# Mutating a helical minibinder against a DUF1048 protein

The target was a DUF1048 domain-containing protein from Micrococcales, possibly a single domain of it.

Target sequence: MIMWIEKVVGGLGDKKKYREYKQRVRRLPDGYRQTARALERYLMNLGPTGNGKNLIIMLNDLADLLEQSAAAGTPLREVVGTDPADFAEEFMQNHAGGSWIRSERERLGRAIDRAEAEQRP

The binding site combined helices rich in lysine and arginine with hydrophobic side chains and glycine-containing loops. An 89-residue minibinder faced it mainly through its third helix.

Starting binder: SDEEEAEVIAAILRALLKKHEKLLLEVMEKGEGFEEVFEEFEEFKKLFYKNVDKLNDDDEDELEFKFLFLNHAFYEFKEYVEAQEEAQQ

In silico complex, binder last:
């Protein structure tokens, strides 16, 4: 019962870590910021993948990667590859996540295409 | 105004998050009615994603956090229900 309540509402420490993640994303340059948001949405729409604490840890690791990539000037398509769904799934597998992935793959691809277009002046 | 619209949307989404949280907890306690509650949650998810970008940053962070945990709980309970049904067959 207590475990289910924590899954539904999350803890105070989890809320703080999530807010910190969101602030990191907001500070990313255009393109990288939109990519983070698209990947987060894709990962959130996957089926059961572990617990919410693992998801928040994974999101902070995603922020690490995108911050490093932006600092290095690595093009977005080089970061996520030609199939962003495969990237996200591999990223999740490294964080003990598996999921209900196929129906969301096409949605993620379209989101990255839009993020890449928003990067142009 | 856009600020007034954002406040109304936040209030609606917050109320809907609380509604579905309560429905899930009630299903967990009673052990029946999950399928209907899950279908209603999936419709709410569409509404949430359609409107979350309209929020100010603070409300977006709060409500996305709540949604993240609620969504995860719904899917984890779905697996639990399916496993129980298979064990009974």
């Amino acid at each position: 019962m207590i475990m289910w309540i924590e899954k539904v509402v999350g803890g105070l420490g989890d809320k703080k870590k999530y807010r910190e993640y969101k602030q990191r994303v907001r500070r990313l340059p255009d393109g990288y910021r939109q990519t983070a948001r698209a990947l987060e949405r894709y990962l959130m729409n996957l089926g059961p993948t572990g617990n919410g604490k693992n998801l928040i840890i994974m999101l902070n690791d995603l922020a690490d990667l995108l911050e490093q990539s932006a600092a290095a000037g690595t093009p977005l398509r080089e970061v996520v590859g030609t199939d962003p769904a495969d990237f996200a799934e591999e990223f999740m597998q490294n964080h003990a996540g598996g999921s209900w992935i196929r129906s969301e793959r096409e949605r993620l691809g379209r989101a990255i295409d839009r993020a890449e277009a928003e990067q142009r002046p | 105004s856009d600020e007034e619209e954002a406040e109304v949307i936040a209030a609606i989404l917050r109320a809907l998050l609380k509604k579905h949280e309560k429905l899930l907890l009630e299903v967990m306690e009673k052990g029946e009615g999950f399928e209907e509650v899950f279908e209603e949650f999936e419709e709410f998810k569409k509404l949430f994603y359609k409107n979350v970008d309209k929020l100010n940053d603070d409300d977006e962070d709060e409500l996305e956090f709540k949604f993240l945990f609620l969504n995860h709980a719904f899917y984890e309970f779905k697996e639990y229900v399916e496993a129980q049904e298979e064990a009974q067959q």

None of these binders was made or assayed, so all structures and outcomes are computed. Each variant was built on the baseline, meaning the best design up to that point, and compared with it.

## Y49F/H72Q/E79V

The binder's Tyr49 lay against target Arg41, His72 touched target Gly50 and Asn51, and Glu79 touched target Pro48. The triple mutation was predicted to enhance affinity and became the baseline.

Phe49 spread across the target's Arg41, Met44 and Asn45, Gln72 hydrogen-bonded to target Thr49, and Val79 made no lasting contact. Broader packing or the new hydrogen bond may have helped, but the three contributions could not be separated.

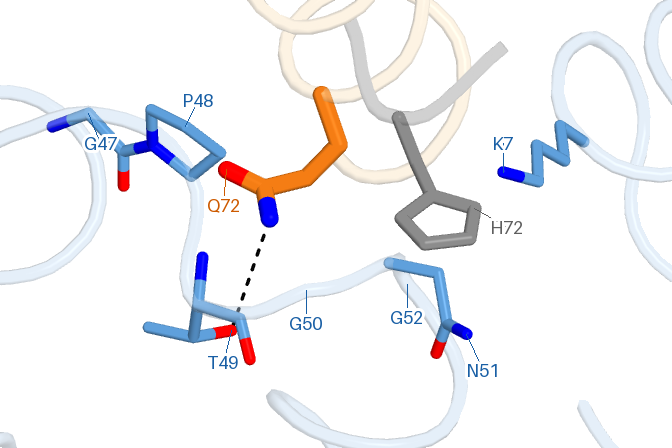
H72Q beside target Pro48, Thr49, Gly50 and Asn51, with the old side chain gray, the new one orange and target residues blue. In every panel, a dashed line is a polar contact in that particular model; a bond that most other predictions lack is treated as absent in the text.

## L68I

The binder's Leu68 sat among target Tyr18, Met44, Gly52 and Leu55. Isoleucine made the binder stickier in the model, and this mutation was carried forward too.

Ile68 kept the same partners, while neighboring Phe65 gained contact with target Ile56. Branching closer to the backbone may have suited this hydrophobic patch, though the contacts gave no clear explanation.

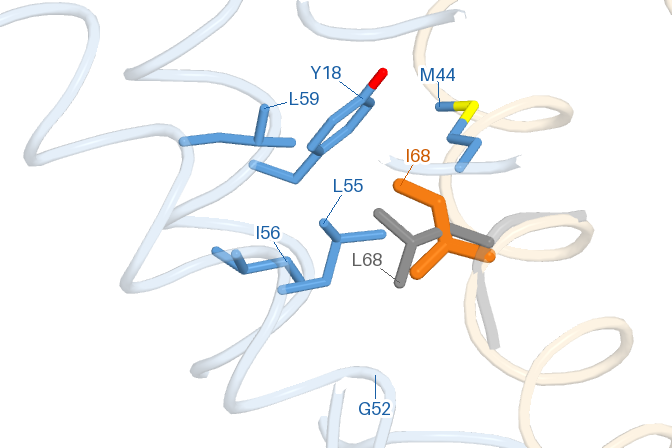
L68I among target Tyr18, Met44, Gly52 and Leu55.

## F69W

The binder's Phe69 touched target Val9, Gly10, Asp14, Gly52, Lys53 and Ile56. With tryptophan there, the prediction was looser binding.

Trp69 picked up target Val8 but lost Lys53 and Ile56, and binder Gln72 lost its hydrogen bond to target Thr49. The larger ring probably could not settle into the same space.

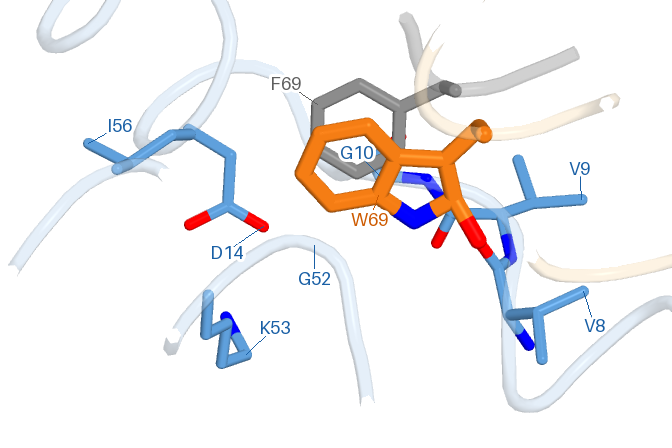
F69W near target Val8, Val9, Lys53 and Ile56.

## D53Y

Asp53, on the binder's second helix, formed salt bridges with target Arg37 and Arg41. Tyrosine yielded a weaker predicted binder.

Tyr53 found no steady partner, and binder Glu60 and Glu64 also let go of target Arg37. A neutral ring was apparently a poor substitute for a carboxylate facing two arginines.

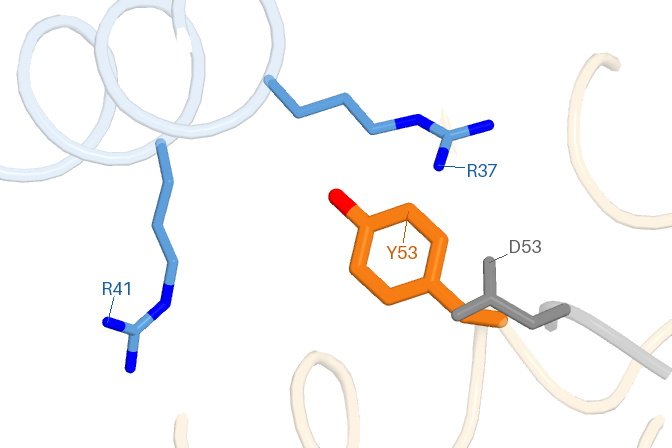
D53Y opposite target Arg37 and Arg41.

## D53N/F69S/A73L

These mutations replaced the binder's arginine-pairing Asp53, its well-packed Phe69, and Ala73, which touched target Val8. The variant was expected to bind far worse.

Leu73 still touched target Val8, but Asn53 and Ser69 made no stable contacts. Losing both a charge and an aromatic anchor was a plausible cause, though the cost could not be assigned to either.

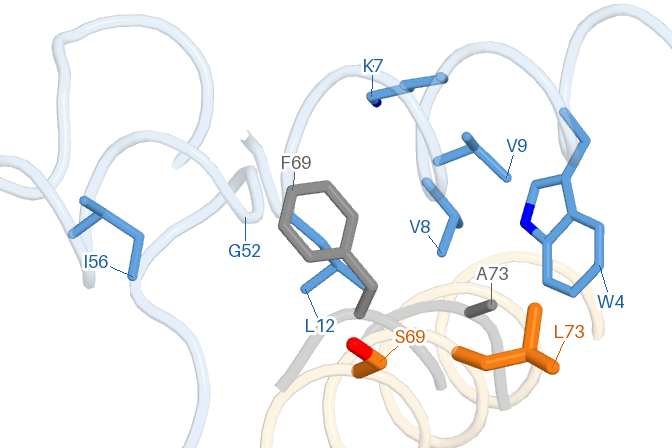
F69S and A73L near target Val8, Val9, Gly52 and Ile56.

## E64Y

The binder's Glu64 packed against and hydrogen-bonded to target Tyr18, and paired with Lys22 and Arg37, despite the target's like-charged Glu40 nearby. Tyrosine sharply reduced predicted affinity.

Tyr64 rested on target Tyr18 and Met44, without the hydrogen bond or salt bridges. Those polar interactions seemed to be worth much more than extra packing or relief from repulsion.

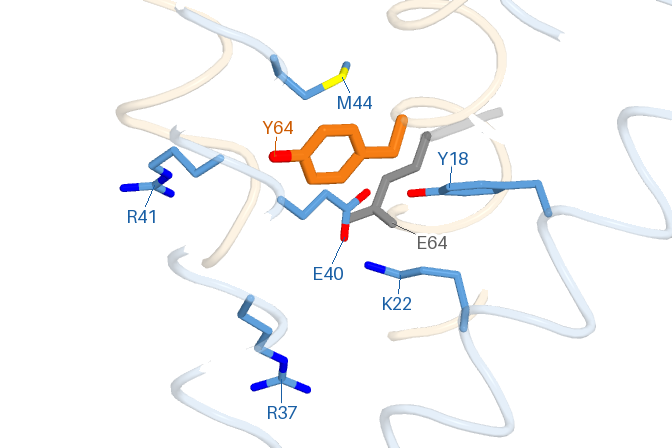
E64Y among target Tyr18, Lys22, Arg37, Glu40 and Met44.

## F65A

The binder's Phe65 lay against target Gly10, Asp14, Lys15, Tyr18 and Ile56. Alanine left the binder far less sticky in the model.

The complex could no longer be placed with confidence, so its contacts could not be read. A methyl group presumably left empty much of the space the ring had filled, suggesting that Phe65 was a central anchor.

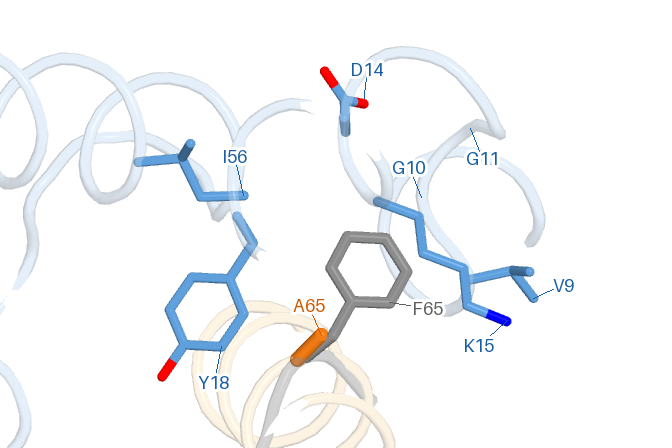
F65A laid onto the earlier design's pose, near target Gly10, Asp14, Lys15, Tyr18 and Ile56.

## E21D/D57S/F65Y

The binder's Glu21 touched target Val8, Asp57 paired with target Arg26, and Phe65 sat beside target Tyr18. Changing all three gave much looser predicted binding.

Asp21 lost steady contact, Ser57 only grazed target Arg26, and Tyr65 kept its partners except target Gly10. The missing charge or the added hydroxyl could have hurt, but this variant did not show that tyrosine alone was harmful.

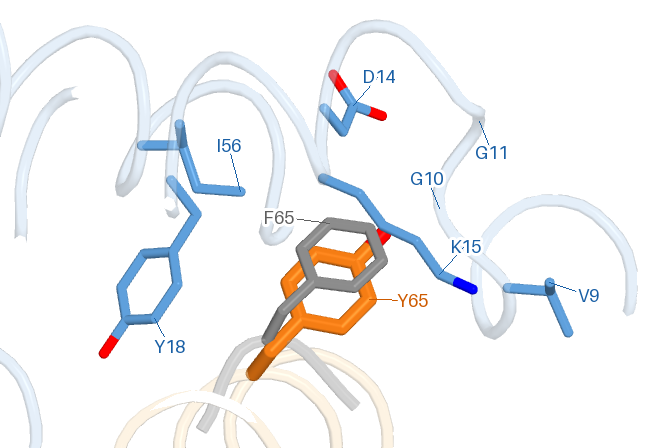
F65Y near target Gly10, Asp14, Lys15, Tyr18 and Ile56.

## Y75W

The binder's Tyr75 rested on Pro48 in a target loop. Tryptophan yielded a binder predicted to match the baseline, and it was not kept.

Trp75 covered target Gly47 as well as Pro48, while binder Ile68 lost contact with target Gly52. Either ring could probably provide the flat face that packs well against proline.

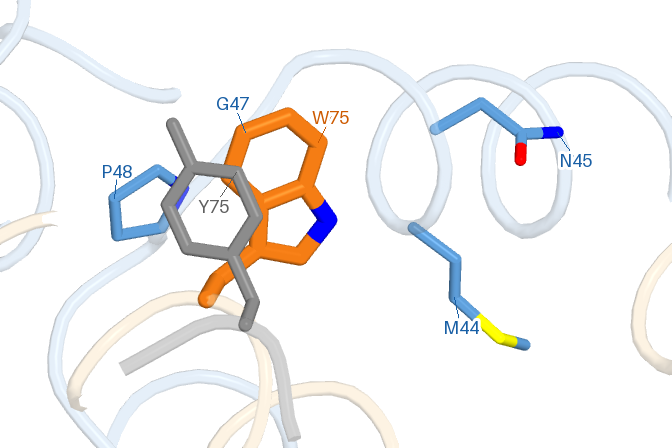
Y75W beside target Gly47 and Pro48.

## E76R

The binder's Glu76 touched target Trp4 and Gly50 and formed a salt bridge with Lys7. The arginine variant was expected to bind worse.

Arg76 kept target Trp4 and hydrogen-bonded to the Gly50 backbone, but it put a positive charge beside target Lys7. Trading attraction for repulsion likely outweighed the new bond.

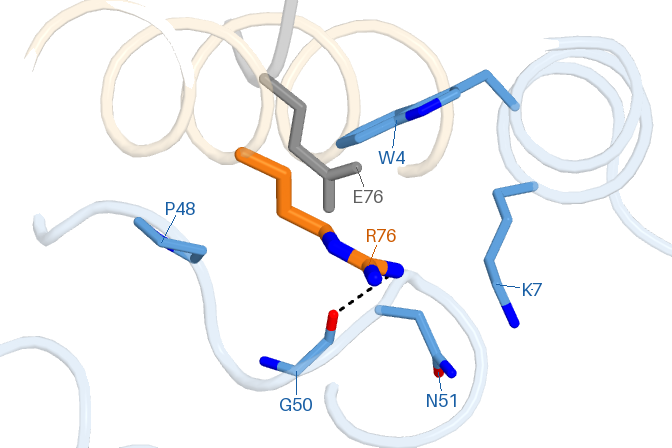
E76R near target Trp4, Lys7 and Gly50.

## E64D

This mutation shortened the binder's Glu64, the partner of target Tyr18, Lys22 and Arg37, by one carbon. It lowered predicted affinity.

Asp64 kept target Lys22 and paired with Arg41 instead of Arg37, but lost the hydrogen bond to Tyr18 and stayed near Glu40. Since tyrosine had fared worse still, both charge and reach appeared to matter here.

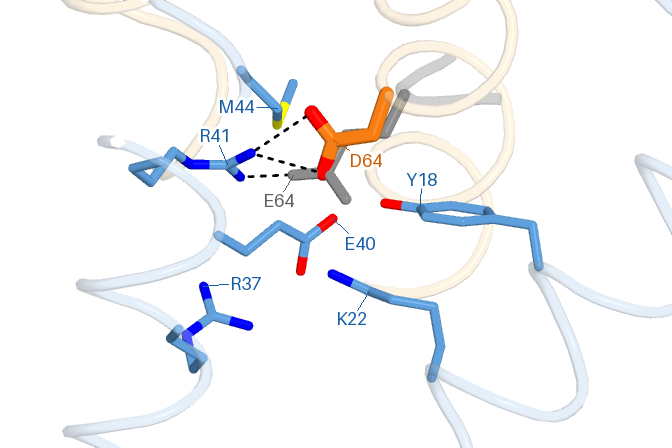
E64D among target Tyr18, Lys22, Arg37, Glu40 and Arg41.

## D57L

The binder's Asp57 both packed and formed a salt bridge with target Arg26. Leucine made the modelled binder less sticky.

Leu57 kept the packing without the charge pair, and binder Asp58 and Glu60 lost salt bridges to target Arg19 and Arg26, respectively. Shape alone apparently did not satisfy this basic patch.

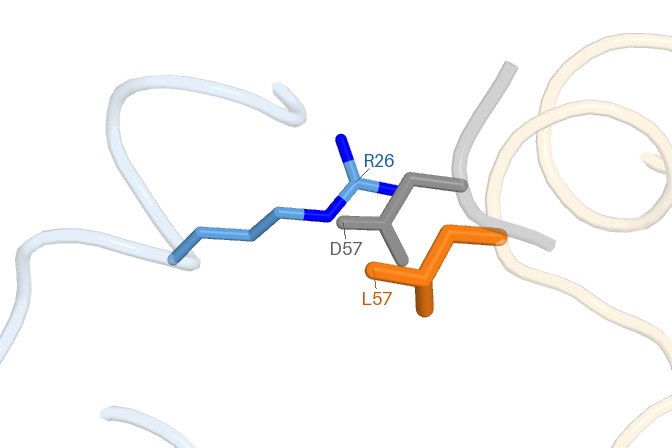
D57L beside target Arg26.

## D58E/D61N/F77R

The binder's Asp58 paired with target Arg19, Asp61 paired with target Lys22 and Arg26, and Phe77 lay on target Trp4. With all three mutated, predicted binding was much looser.

Glu58 and Arg77 had no steady partners, and Asn61 merely touched target Lys22. Salt bridges and aromatic packing disappeared together, so no single mutation could be blamed.

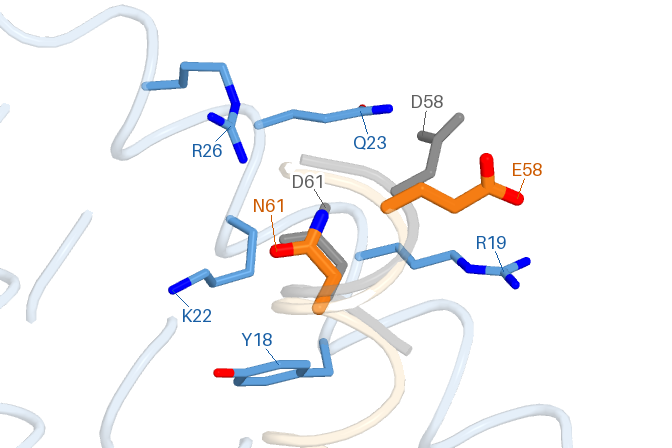
D61N and D58E facing target Arg19, Lys22 and Arg26.

## E29K/F49M/F69M

The binder's Glu29 only brushed target Met1, Phe49 covered target Arg41, Met44 and Asn45, and Phe69 reached from target Val9 to Ile56. The combination yielded a far weaker predicted binder.

Lys29 made no lasting contact and Met49 kept the same partners, while Met69 touched only target Val8 and Val9. That shrunken footprint made position 69 a likely suspect, though it was not isolated.

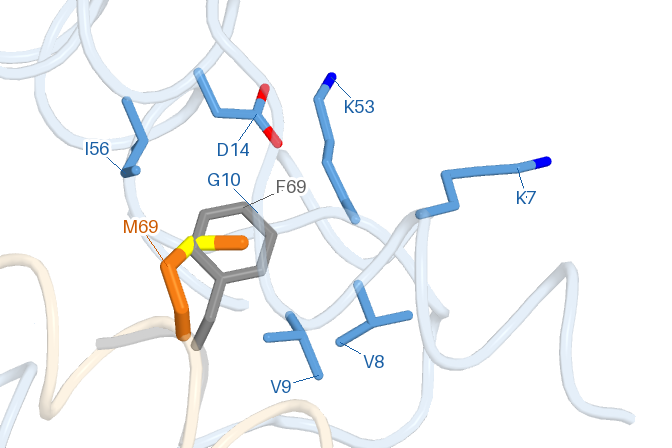
F69M near target Val8, Val9, Gly10 and Ile56.

## D61Y

The binder's Asp61 packed against target Arg19 and Lys22 and formed salt bridges with Lys22 and Arg26. The tyrosine variant was expected to bind much worse.

Tyr61 kept the packing but neither bridge, and binder Asp57, Asp58 and Glu60 each lost a charge pair too. A bulky neutral ring probably disturbed the whole acidic cluster.

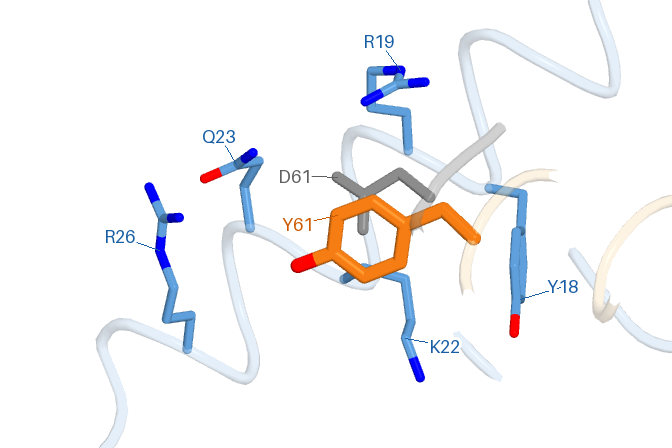
D61Y facing target Arg19, Lys22 and Arg26.

## D58E/E60N/E76D

The binder's Asp58 paired with target Arg19, Glu60 with target Lys22, Arg26 and Arg37, and Glu76 with target Lys7. Together, these mutations reduced predicted affinity.

Glu58 lost its partner, Asn60 only hydrogen-bonded to target Lys22, and Asp76 touched target Trp4 and Pro48 without bridging to Lys7. Even the swaps that kept their charge lost salt bridges, hinting that length mattered, although the effects were entangled.

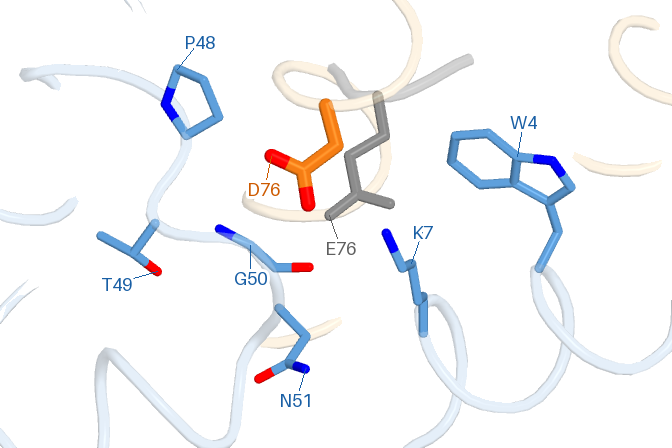
E76D near target Trp4, Lys7 and Pro48.

## F77Y

The binder's Phe77 packed against target Trp4. Tyrosine left the binder about as sticky in the model, and the baseline stayed in place.

Tyr77 held the same contact, so this position seemed to have room for a hydroxyl on the ring.

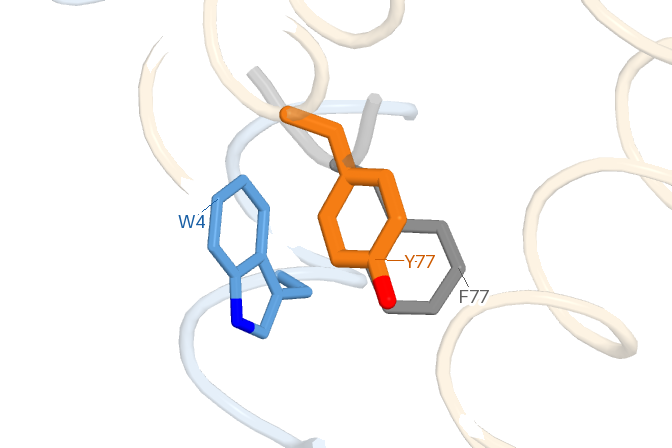
F77Y beside target Trp4.

## F49V

The binder's Phe49 spanned target Arg41, Met44 and Asn45. With valine, the prediction was much looser binding.

Val49 reached only target Asn45, and nearby salt bridges rearranged. It was probably too short to cover the methionine and the nonpolar stem of the arginine.

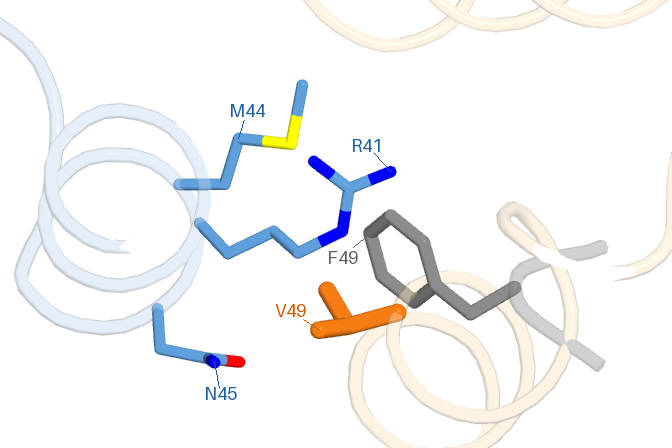
F49V opposite target Arg41, Met44 and Asn45.

## F77D

Here the binder's Phe77, the partner of target Trp4, became an acid. This yielded a weaker predicted binder.

Asp77 gained a salt bridge with target Lys7 but left Trp4. Given that tyrosine was tolerated, ring packing seemed more valuable here than another charge pair.

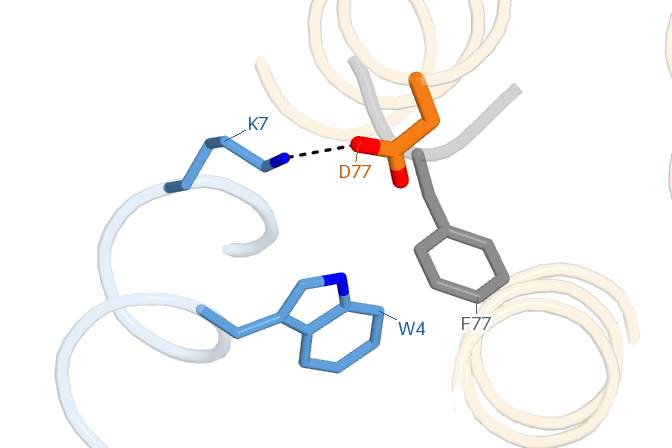
F77D near target Trp4 and Lys7.

## The final design

The best design carried Y49F/L68I/H72Q/E79V. It was predicted to bind far better than the starting binder, with a confidently modelled interface.

Final binder: SDEEEAEVIAAILRALLKKHEKLLLEVMEKGEGFEEVFEEFEEFKKLFFKNVDKLNDDDEDELEFKFIFLNQAFYEFKVYVEAQEEAQQ

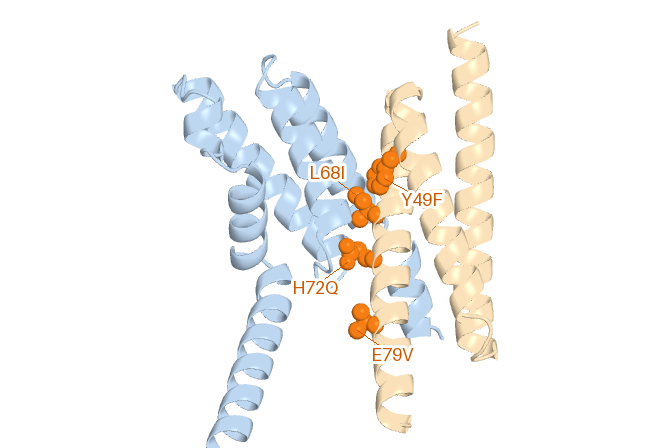
The final complex, with the target pale blue, the binder pale orange and side chains that differ from the start as orange spheres.

## What this target wants from a binder

The predictions favored a hydrophobic center on the binder's third helix: Phe65 against target Tyr18 and its neighbors, Ile68 by target Met44 and Leu55, and Phe69 between target Val9 and Ile56. Alanine at 65 and tryptophan at 69 were changes to avoid. Binder position 49 appeared to need a large hydrophobic side chain over target Arg41 and Met44.

The models also favored acids at binder positions 53, 57, 61 and 64, facing target Lys22, Arg26, Arg37 and Arg41, with glutamate preferred at 64. Hydrophobic or aromatic replacements lowered predicted affinity at each. Glu76 suited target Lys7, whereas arginine did not. Support for Asp58, Glu60 and Gln72 came only from their contacts and from combined mutations.

The edges were more forgiving in the predictions, accepting tyrosine or tryptophan at binder position 75 over target Pro48, and phenylalanine or tyrosine at 77 against target Trp4. Giving up that last ring for a salt bridge was not favored.